Engineer: The target is a bacterial protein-tyrosine-phosphatase, with this sequence: MRVLFVCRANICRSFMAERVFRRRLKEHNRNDIEVSSAALYDMGRASADPRAVDLLNKKGFDGYGHRSRLLTEDMIAEADKVIAMERANQEVIIDKYPVAECKVYLLKSFSENYNGLDEDIKDPSGRSDYHYRLCFAEIYMAIDGLTKRCI

The starting design is a 70-residue minibinder: MKSEEEELDVIIEKIDAEFDENGGLSDEVQEELKEFAKKYGSYGIPLLLAILDNEELKKLVEEVIEEENQ

Modelled complex:
Amino acid sequence: MRVLFVCRANICRSFMAERVFRRRLKEHNRNDIEVSSAALYDMGRASADPRAVDLLNKKGFDGYGHRSRLLTEDMIAEADKVIAMERANQEVIIDKYPVAECKVYLLKSFSENYNGLDEDIKDPSGRSDYHYRLCFAEIYMAIDGLTKRCI
Amino acid sequence: MKSEEEELDVIIEKIDAEFDENGGLSDEVQEELKEFAKKYGSYGIPLLLAILDNEELKKLVEEVIEEENQ
Repeated sequence: MRVLFVCRANICRSFMAERVFRRRLKEHNRNDIEVSSAALYDMGRASADPRAVDLLNKKGFDGYGHRSRLLTEDMIAEADKVIAMERANQEVIIDKYPVAECKVYLLKSFSENYNGLDEDIKDPSGRSDYHYRLCFAEIYMAIDGLTKRCI
Repeated sequence: MKSEEEELDVIIEKIDAEFDENGGLSDEVQEELKEFAKKYGSYGIPLLLAILDNEELKKLVEEVIEEENQ
């Protein structure tokens, strides 16, 4: 099974989602599930957002070695689940790759007790430390729900 | 009208400030936290706890909310 996280730039949100989910799967001995991430836009293989790296490391996750990747048709074809951070991301994916419509999900929809009022995990880039912590917290909670469905 | 996110921002700011200054939470802030829990508890409290950086403060917040549920 292959899970692909997608956000605008693949330097913060989808990167964090990938690293949190990979660690959770390792904790459950599910190394058979492959996890990756990609960007809607070409960032020239940018390194991860330093503030996202610091937050991951502080929380005990691996923050090293990430380079952004532009989403490709092959990545879509190989993925069993394509998981977007925002509804707008989901719309761009489906518009560009209509075949993906049946396997594109919003990450936040996996959260337990989620009330459905705000479906987006917003981009924290250029915002305060609070917004990075909020972003991580939403990802963490949604990954907890996603993990339970995959194991 | 305040949204869940705005109320979360307000309660986090108060909790952080009082804990930094006093190492605890006033009765007033504890009551505000309990009211937040009544309104948003099933999603909002897990989110609040996940946002907090300090394990001692996190434990204190959990204790306050546990009192409300007793």

What is the site like?

Analyst: It spans target helices and loops, mixing charged side chains with aromatic and other nonpolar ones. The starting binder has no reliable placement there. All structures and outcomes here are computed, not measured, so real binding may differ.

Engineer: What does mutating binder loop residue Tyr43 to His do?

Analyst: Predicted binding is weaker. The ring becomes smaller and more polar, but neither version docks convincingly, so contacts offer no explanation.

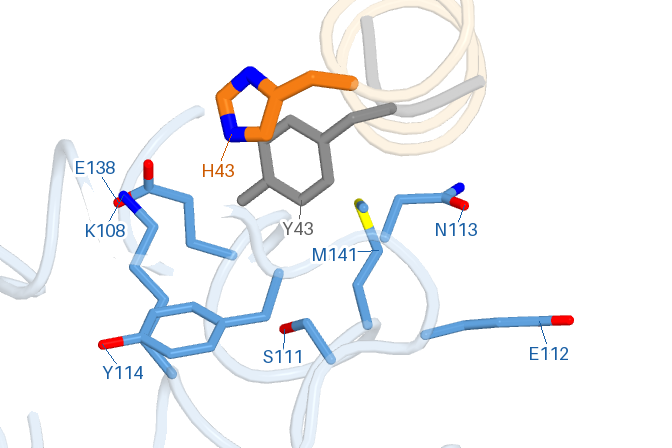
Tyr43 to His, with the old side chain gray, the new one orange and target residues, including Asn113, Tyr114 and Met141, blue. Dashes in these pictures mark polar contacts in a single prediction; the text goes by what most predictions agree on, which may be fewer bonds.

Engineer: And Tyr43 to Gln with Asp53 to Ser, both in loops?

Analyst: That also weakens predicted binding. A ring and a negative charge go together, and with placement still uncertain, neither can be singled out.

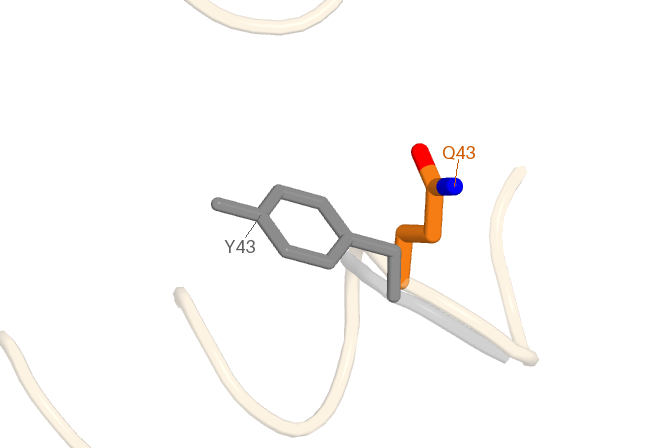
Tyr43 to Gln, with the old binder overlaid on the new pose and no target residue close enough to draw.

Engineer: What about Leu47 to Lys, in helix 3?

Analyst: Binding is predicted to be weaker. A charge replaces a hydrophobic side chain, and the binder remains unsettled.

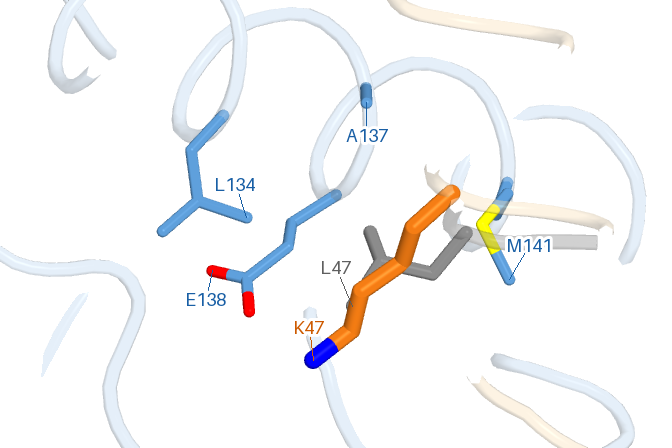
Leu47 to Lys, with target Leu134, Ala137, Glu138 and Met141.

Engineer: Next door, Pro46 to Phe?

Analyst: The prediction is weaker binding. Exchanging rigid proline for a large aromatic yields no dependable pose to interpret.

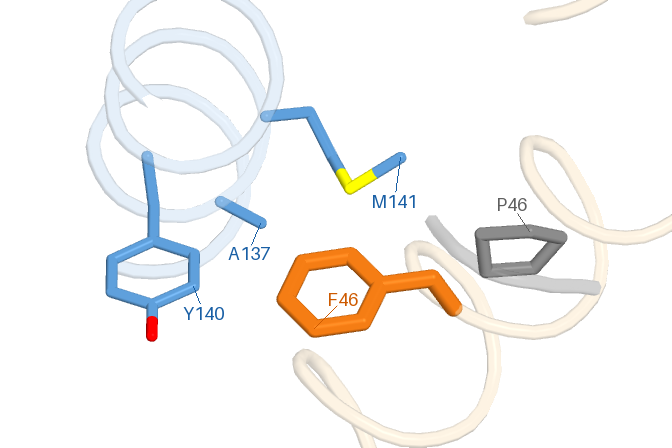
Pro46 to Phe, with target Ala137, Tyr140 and Met141.

Engineer: How does Tyr43 to Trp fare?

Analyst: Predicted binding weakens, with docking still unresolved. Neither a larger ring nor a smaller one improves on tyrosine in this background.

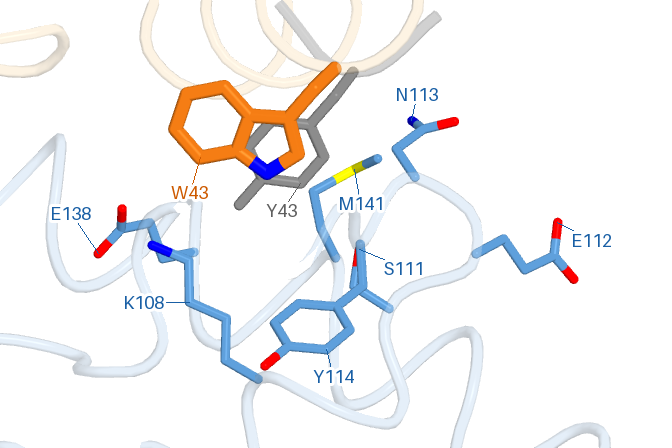
Tyr43 to Trp, with target Asn113, Tyr114 and Met141.

Engineer: Suppose we combine Ser42 to Ala, Ala50 to Met and Leu52 to Ala?

Analyst: Together they give weaker predicted binding. These loop and helix 3 mutations leave no trustworthy interface, so the parent sequence is still the starting one.

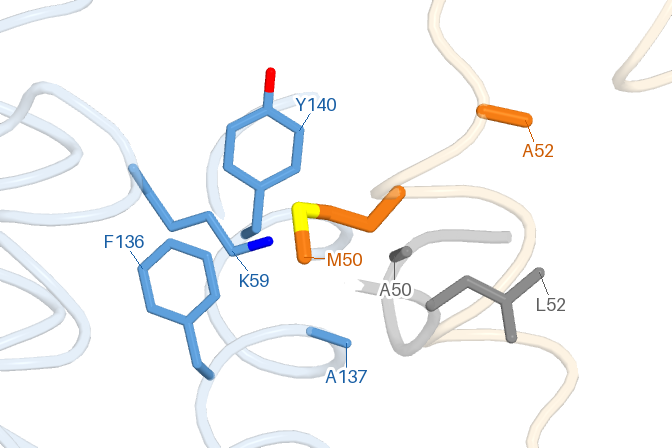
Ala50 to Met and Leu52 to Ala, with target Lys59, Phe136, Ala137 and Tyr140.

Engineer: What happens with Asp9 to Glu, in helix 1?

Analyst: Predicted binding is far stronger, and this becomes the parent sequence. The binder now has a defined pose, with Glu9 against target Tyr130. Glutamate keeps the charge but reaches further and suits helices better, and either property could help.

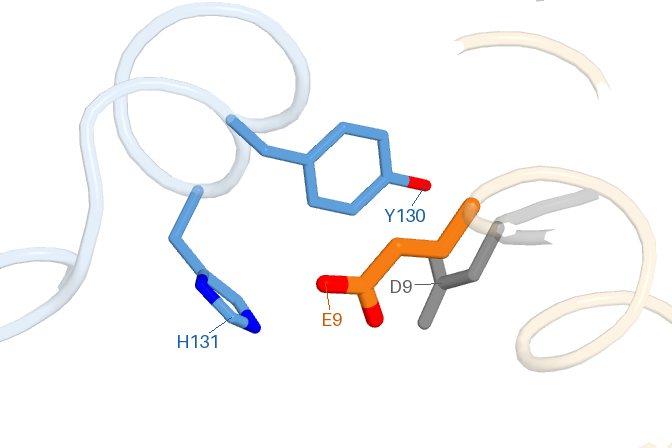
Asp9 to Glu, with target Tyr130 and His131.

Engineer: From there, Ser42 to Lys?

Analyst: Predicted binding is essentially unchanged. Ser42 makes a backbone hydrogen bond with target Asn113, whereas lysine only grazes that residue. The bond seems dispensable, and serine stays.

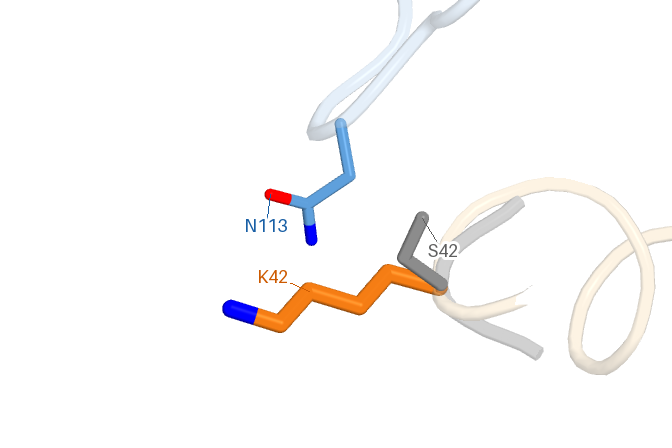
Ser42 to Lys, with target Asn113.

Engineer: What about Ile65 to Ala, in helix 4?

Analyst: It makes predicted binding weaker, though neither residue steadily touches the target. Elsewhere, binder Glu5 gains a salt bridge to target Lys122 and binder Tyr43 meets target Asn113 and Tyr114, while the Ser42 hydrogen bond disappears. Isoleucine may support the binder's own fold.

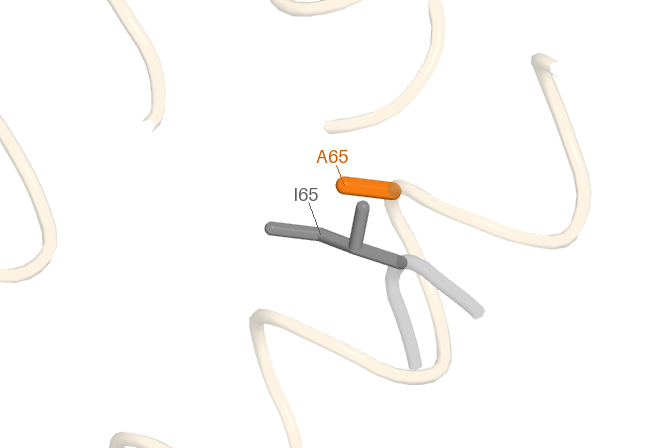
Ile65 to Ala, with no target residue close enough to draw.

Engineer: And Leu47 to Ala?

Analyst: Binding is predicted to be far weaker. Leu47 nestles among target Leu134, Ala137, Glu138 and Met141, and with alanine the defined pose is lost. Leucine probably anchors the binder on this largely hydrophobic patch, which would also account for lysine faring poorly.

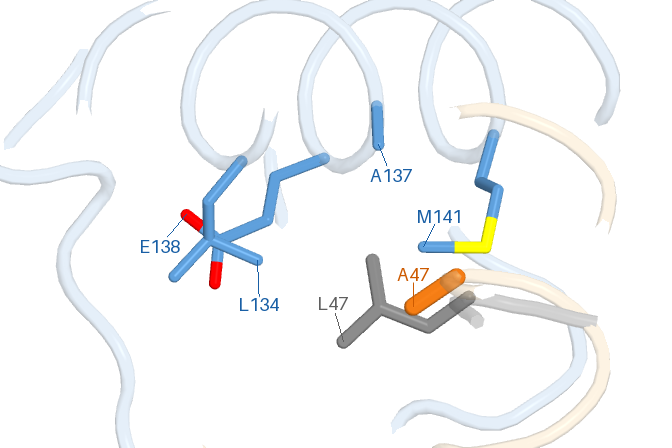
Leu47 to Ala, with target Leu134, Ala137, Glu138 and Met141.

Engineer: How about Ala50 to Asn with Asp53 to Glu?

Analyst: The pair strengthens predicted binding and is carried forward. Asn50 keeps alanine's contact with target Ala137 but loses Met141. Glu53 retains salt bridges to target Lys58 and Arg133, drops the one to Lys59, and rests against Arg133 instead of Lys58.

Binder Ile51 also gains packing on target Tyr130, and binder Glu5 pairs with target Lys122, while binder Leu52 loses a backbone hydrogen bond to target Lys59. The fit may be better overall, but neither mutation can take sole credit.

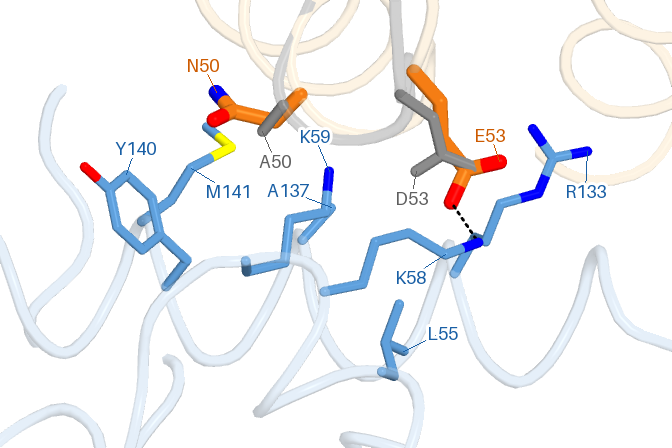
Asp53 to Glu and Ala50 to Asn, with target Lys58, Lys59, Arg133, Ala137 and Met141.

Engineer: What does Pro46 to Arg do?

Analyst: Predicted binding stays about level. Arginine touches target Met141, as proline does, and adds a salt bridge to target Asp144. Water may compete with that pairing and cancel its benefit. Proline remains.

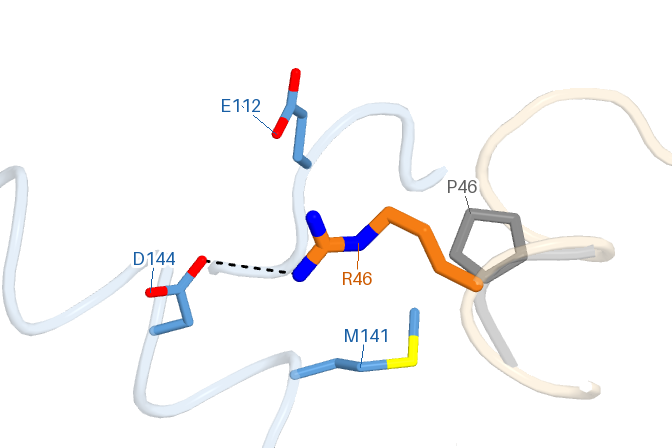
Pro46 to Arg, with target Glu112, Met141 and Asp144.

Engineer: And Leu8 to Tyr, in helix 1?

Analyst: Weaker binding is predicted. Leucine brushes target Tyr130 and Leu134, while tyrosine brushes only Tyr130. Binder Glu5 gains a backbone hydrogen bond to Tyr130, but the bulkier ring may fit poorly.

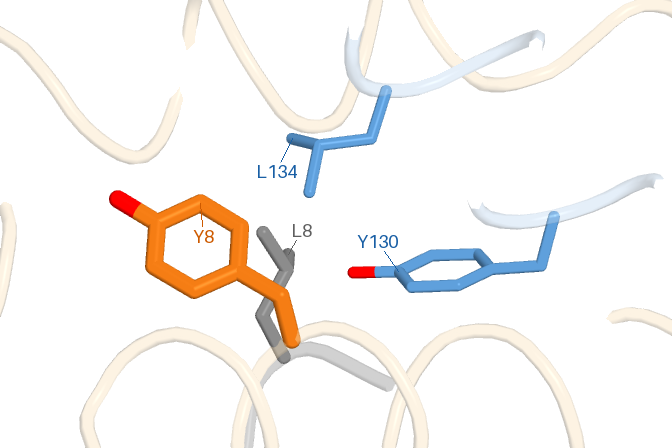
Leu8 to Tyr, with target Tyr130 and Leu134.

Engineer: What if Ile12 to Ala, in helix 1, accompanies Ser42 to Ala?

Analyst: Predicted binding hardly moves, so neither is kept. Ala12 gives up most of isoleucine's contact with target Tyr130, while Ala42 lies against target Asn113 just as serine does. The effects could be small or could offset each other.

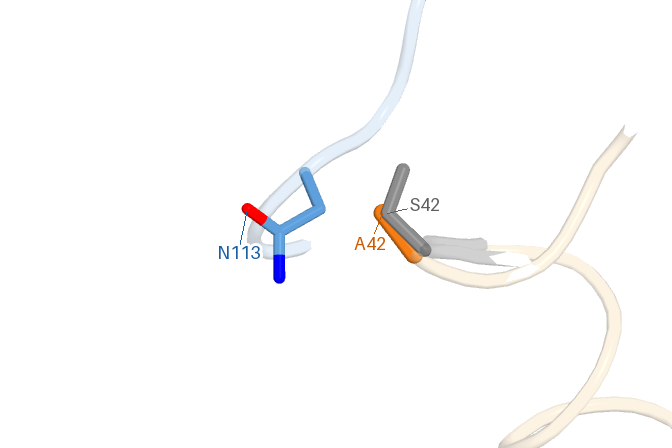
Ser42 to Ala, with target Asn113.

Engineer: And Ile12 to Val alone?

Analyst: Predicted binding is stronger, and valine joins the parent sequence. Both side chains sit against target Tyr130, so contacts don't explain the gain. Valine may preserve that hydrophobic contact with less crowding.

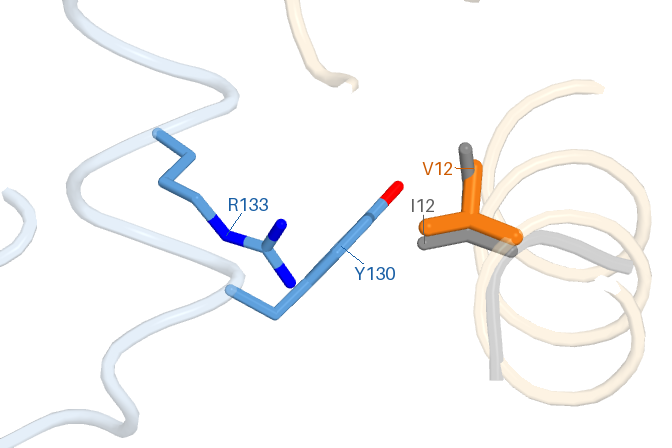
Ile12 to Val, with target Tyr130 and Arg133.

Engineer: What about Glu4 to Phe, early in helix 1?

Analyst: This gives stronger predicted binding and is retained. Glutamate has no lasting target contact, whereas phenylalanine reaches target Leu117, plausibly shielding nonpolar surface from water. Binder Tyr43 gains contact with target Asn113 and Asn115, though Ser42 loses its backbone hydrogen bond and Glu53 its salt bridge to target Arg133.

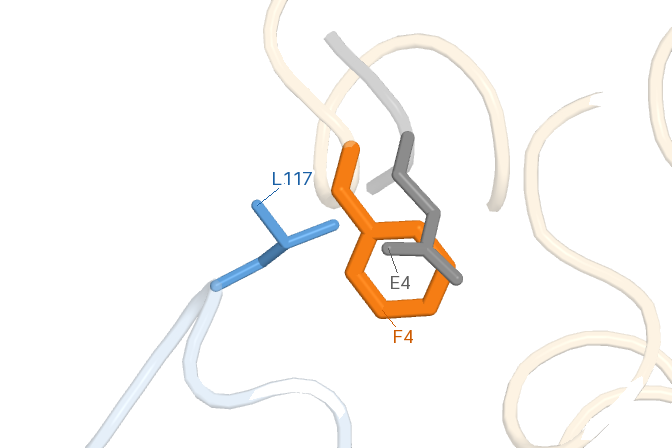
Glu4 to Phe, with target Leu117.

Engineer: How do Glu5 to Lys, Asp16 to Glu and Leu48 to Ile fare together?

Analyst: Predicted binding strengthens, and all three enter the parent sequence. In helix 1, Glu5 pairs with target Lys122 but sits near the like-charged target Asp118. Lys5 instead forms salt bridges to target Asp118 and Glu138 and lies against Leu134, although positive Lys108 is close.

Binder residue 16 pairs with target Arg133 either way, and residue 48, in helix 3, makes no steady target contact. The charge reversal is a plausible cause, but this step doesn't isolate it.

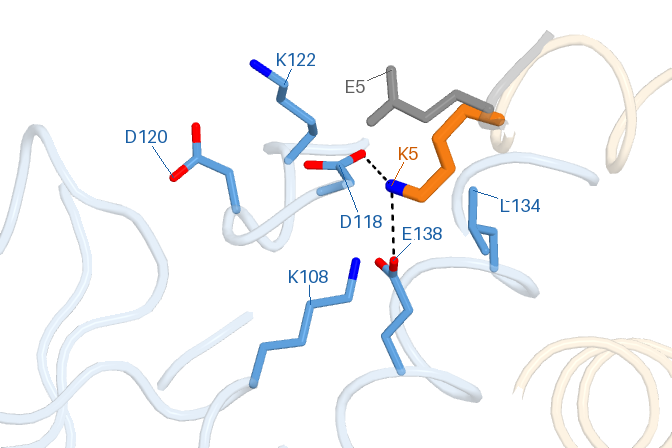
Glu5 to Lys, with target Lys108, Asp118, Lys122, Leu134 and Glu138.

Engineer: What comes of Pro46 to Asn?

Analyst: There is little change in predicted binding. Asparagine rests more fully on target Met141, which proline now only skims, and binder Ser42 trades packing for a hydrogen bond with target Asn113. That brings no evident advantage, so proline stays.

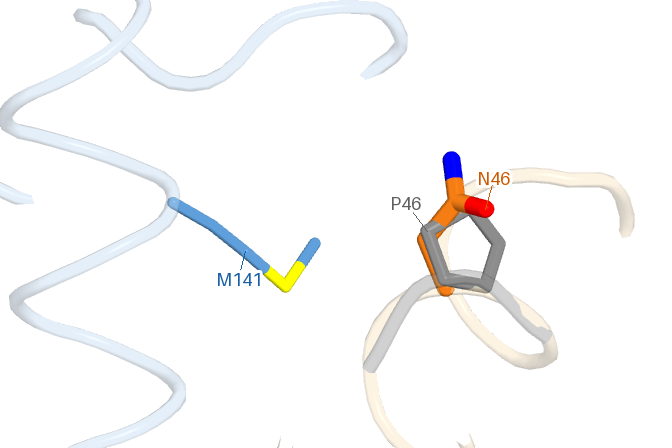
Pro46 to Asn, with target Met141.

Engineer: And Ser42 to Lys in this background?

Analyst: Predicted binding is about the same. Both residues lie against target Asn113, and the added charge finds no partner, so the mutation is left out.

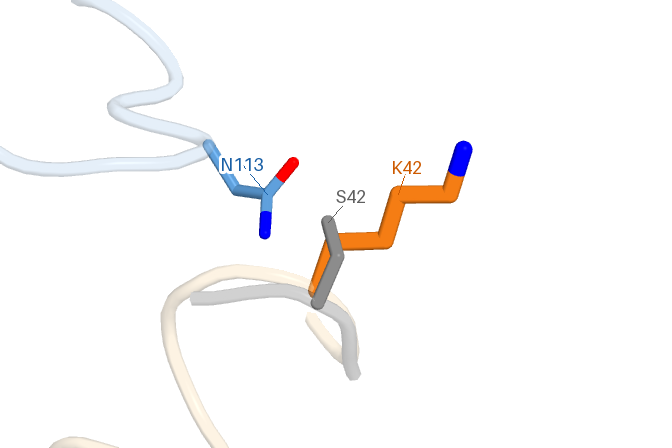
Ser42 to Lys, with target Asn113.

Engineer: Which design is best overall?

Analyst: The parent sequence with Phe4, Lys5, Glu9, Val12, Glu16, Ile48, Asn50 and Glu53. Its interface is confidently modelled, and its predicted binding is far stronger than at the start: MKSFKEELEVIVEKIEAEFDENGGLSDEVQEELKEFAKKYGSYGIPLILNILENEELKKLVEEVIEEENQ

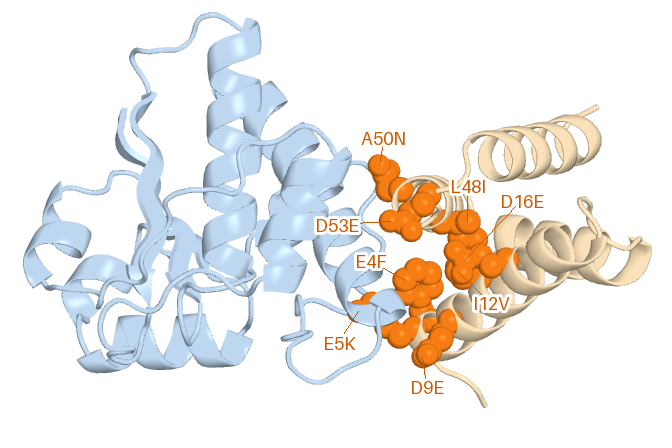
The final complex, with the target pale blue, the binder pale orange and side chains that differ from the start as orange spheres.

Engineer: So what does this target want from a binder?

Analyst: The predictions favor a hydrophobic center, with binder Leu47 on the target patch around Leu134 and Met141, and binder Glu9, Val12 and Ile51 against target Tyr130. They favor aromatics along the target loop: binder Phe4 and Tyr40 on Leu117, and binder Tyr43 on Asn113 through Asn115.

Complementary charges surround this, with binder Lys5 facing target Asp118 and Glu138, binder Glu16 facing target Arg133, and binder Glu53 facing target Lys58. Binder Asn50 meets target Ala137 and Tyr140. Those four binder residues arrived in combined steps, so their individual value is uncertain.

Binder position 42 tolerates lysine, and 46 tolerates arginine or asparagine, without predicted gain. The predictions argue against shrinking or charging Leu47, replacing Tyr43, putting tyrosine at position 8, or trimming Ile65, even though it lies away from the interface.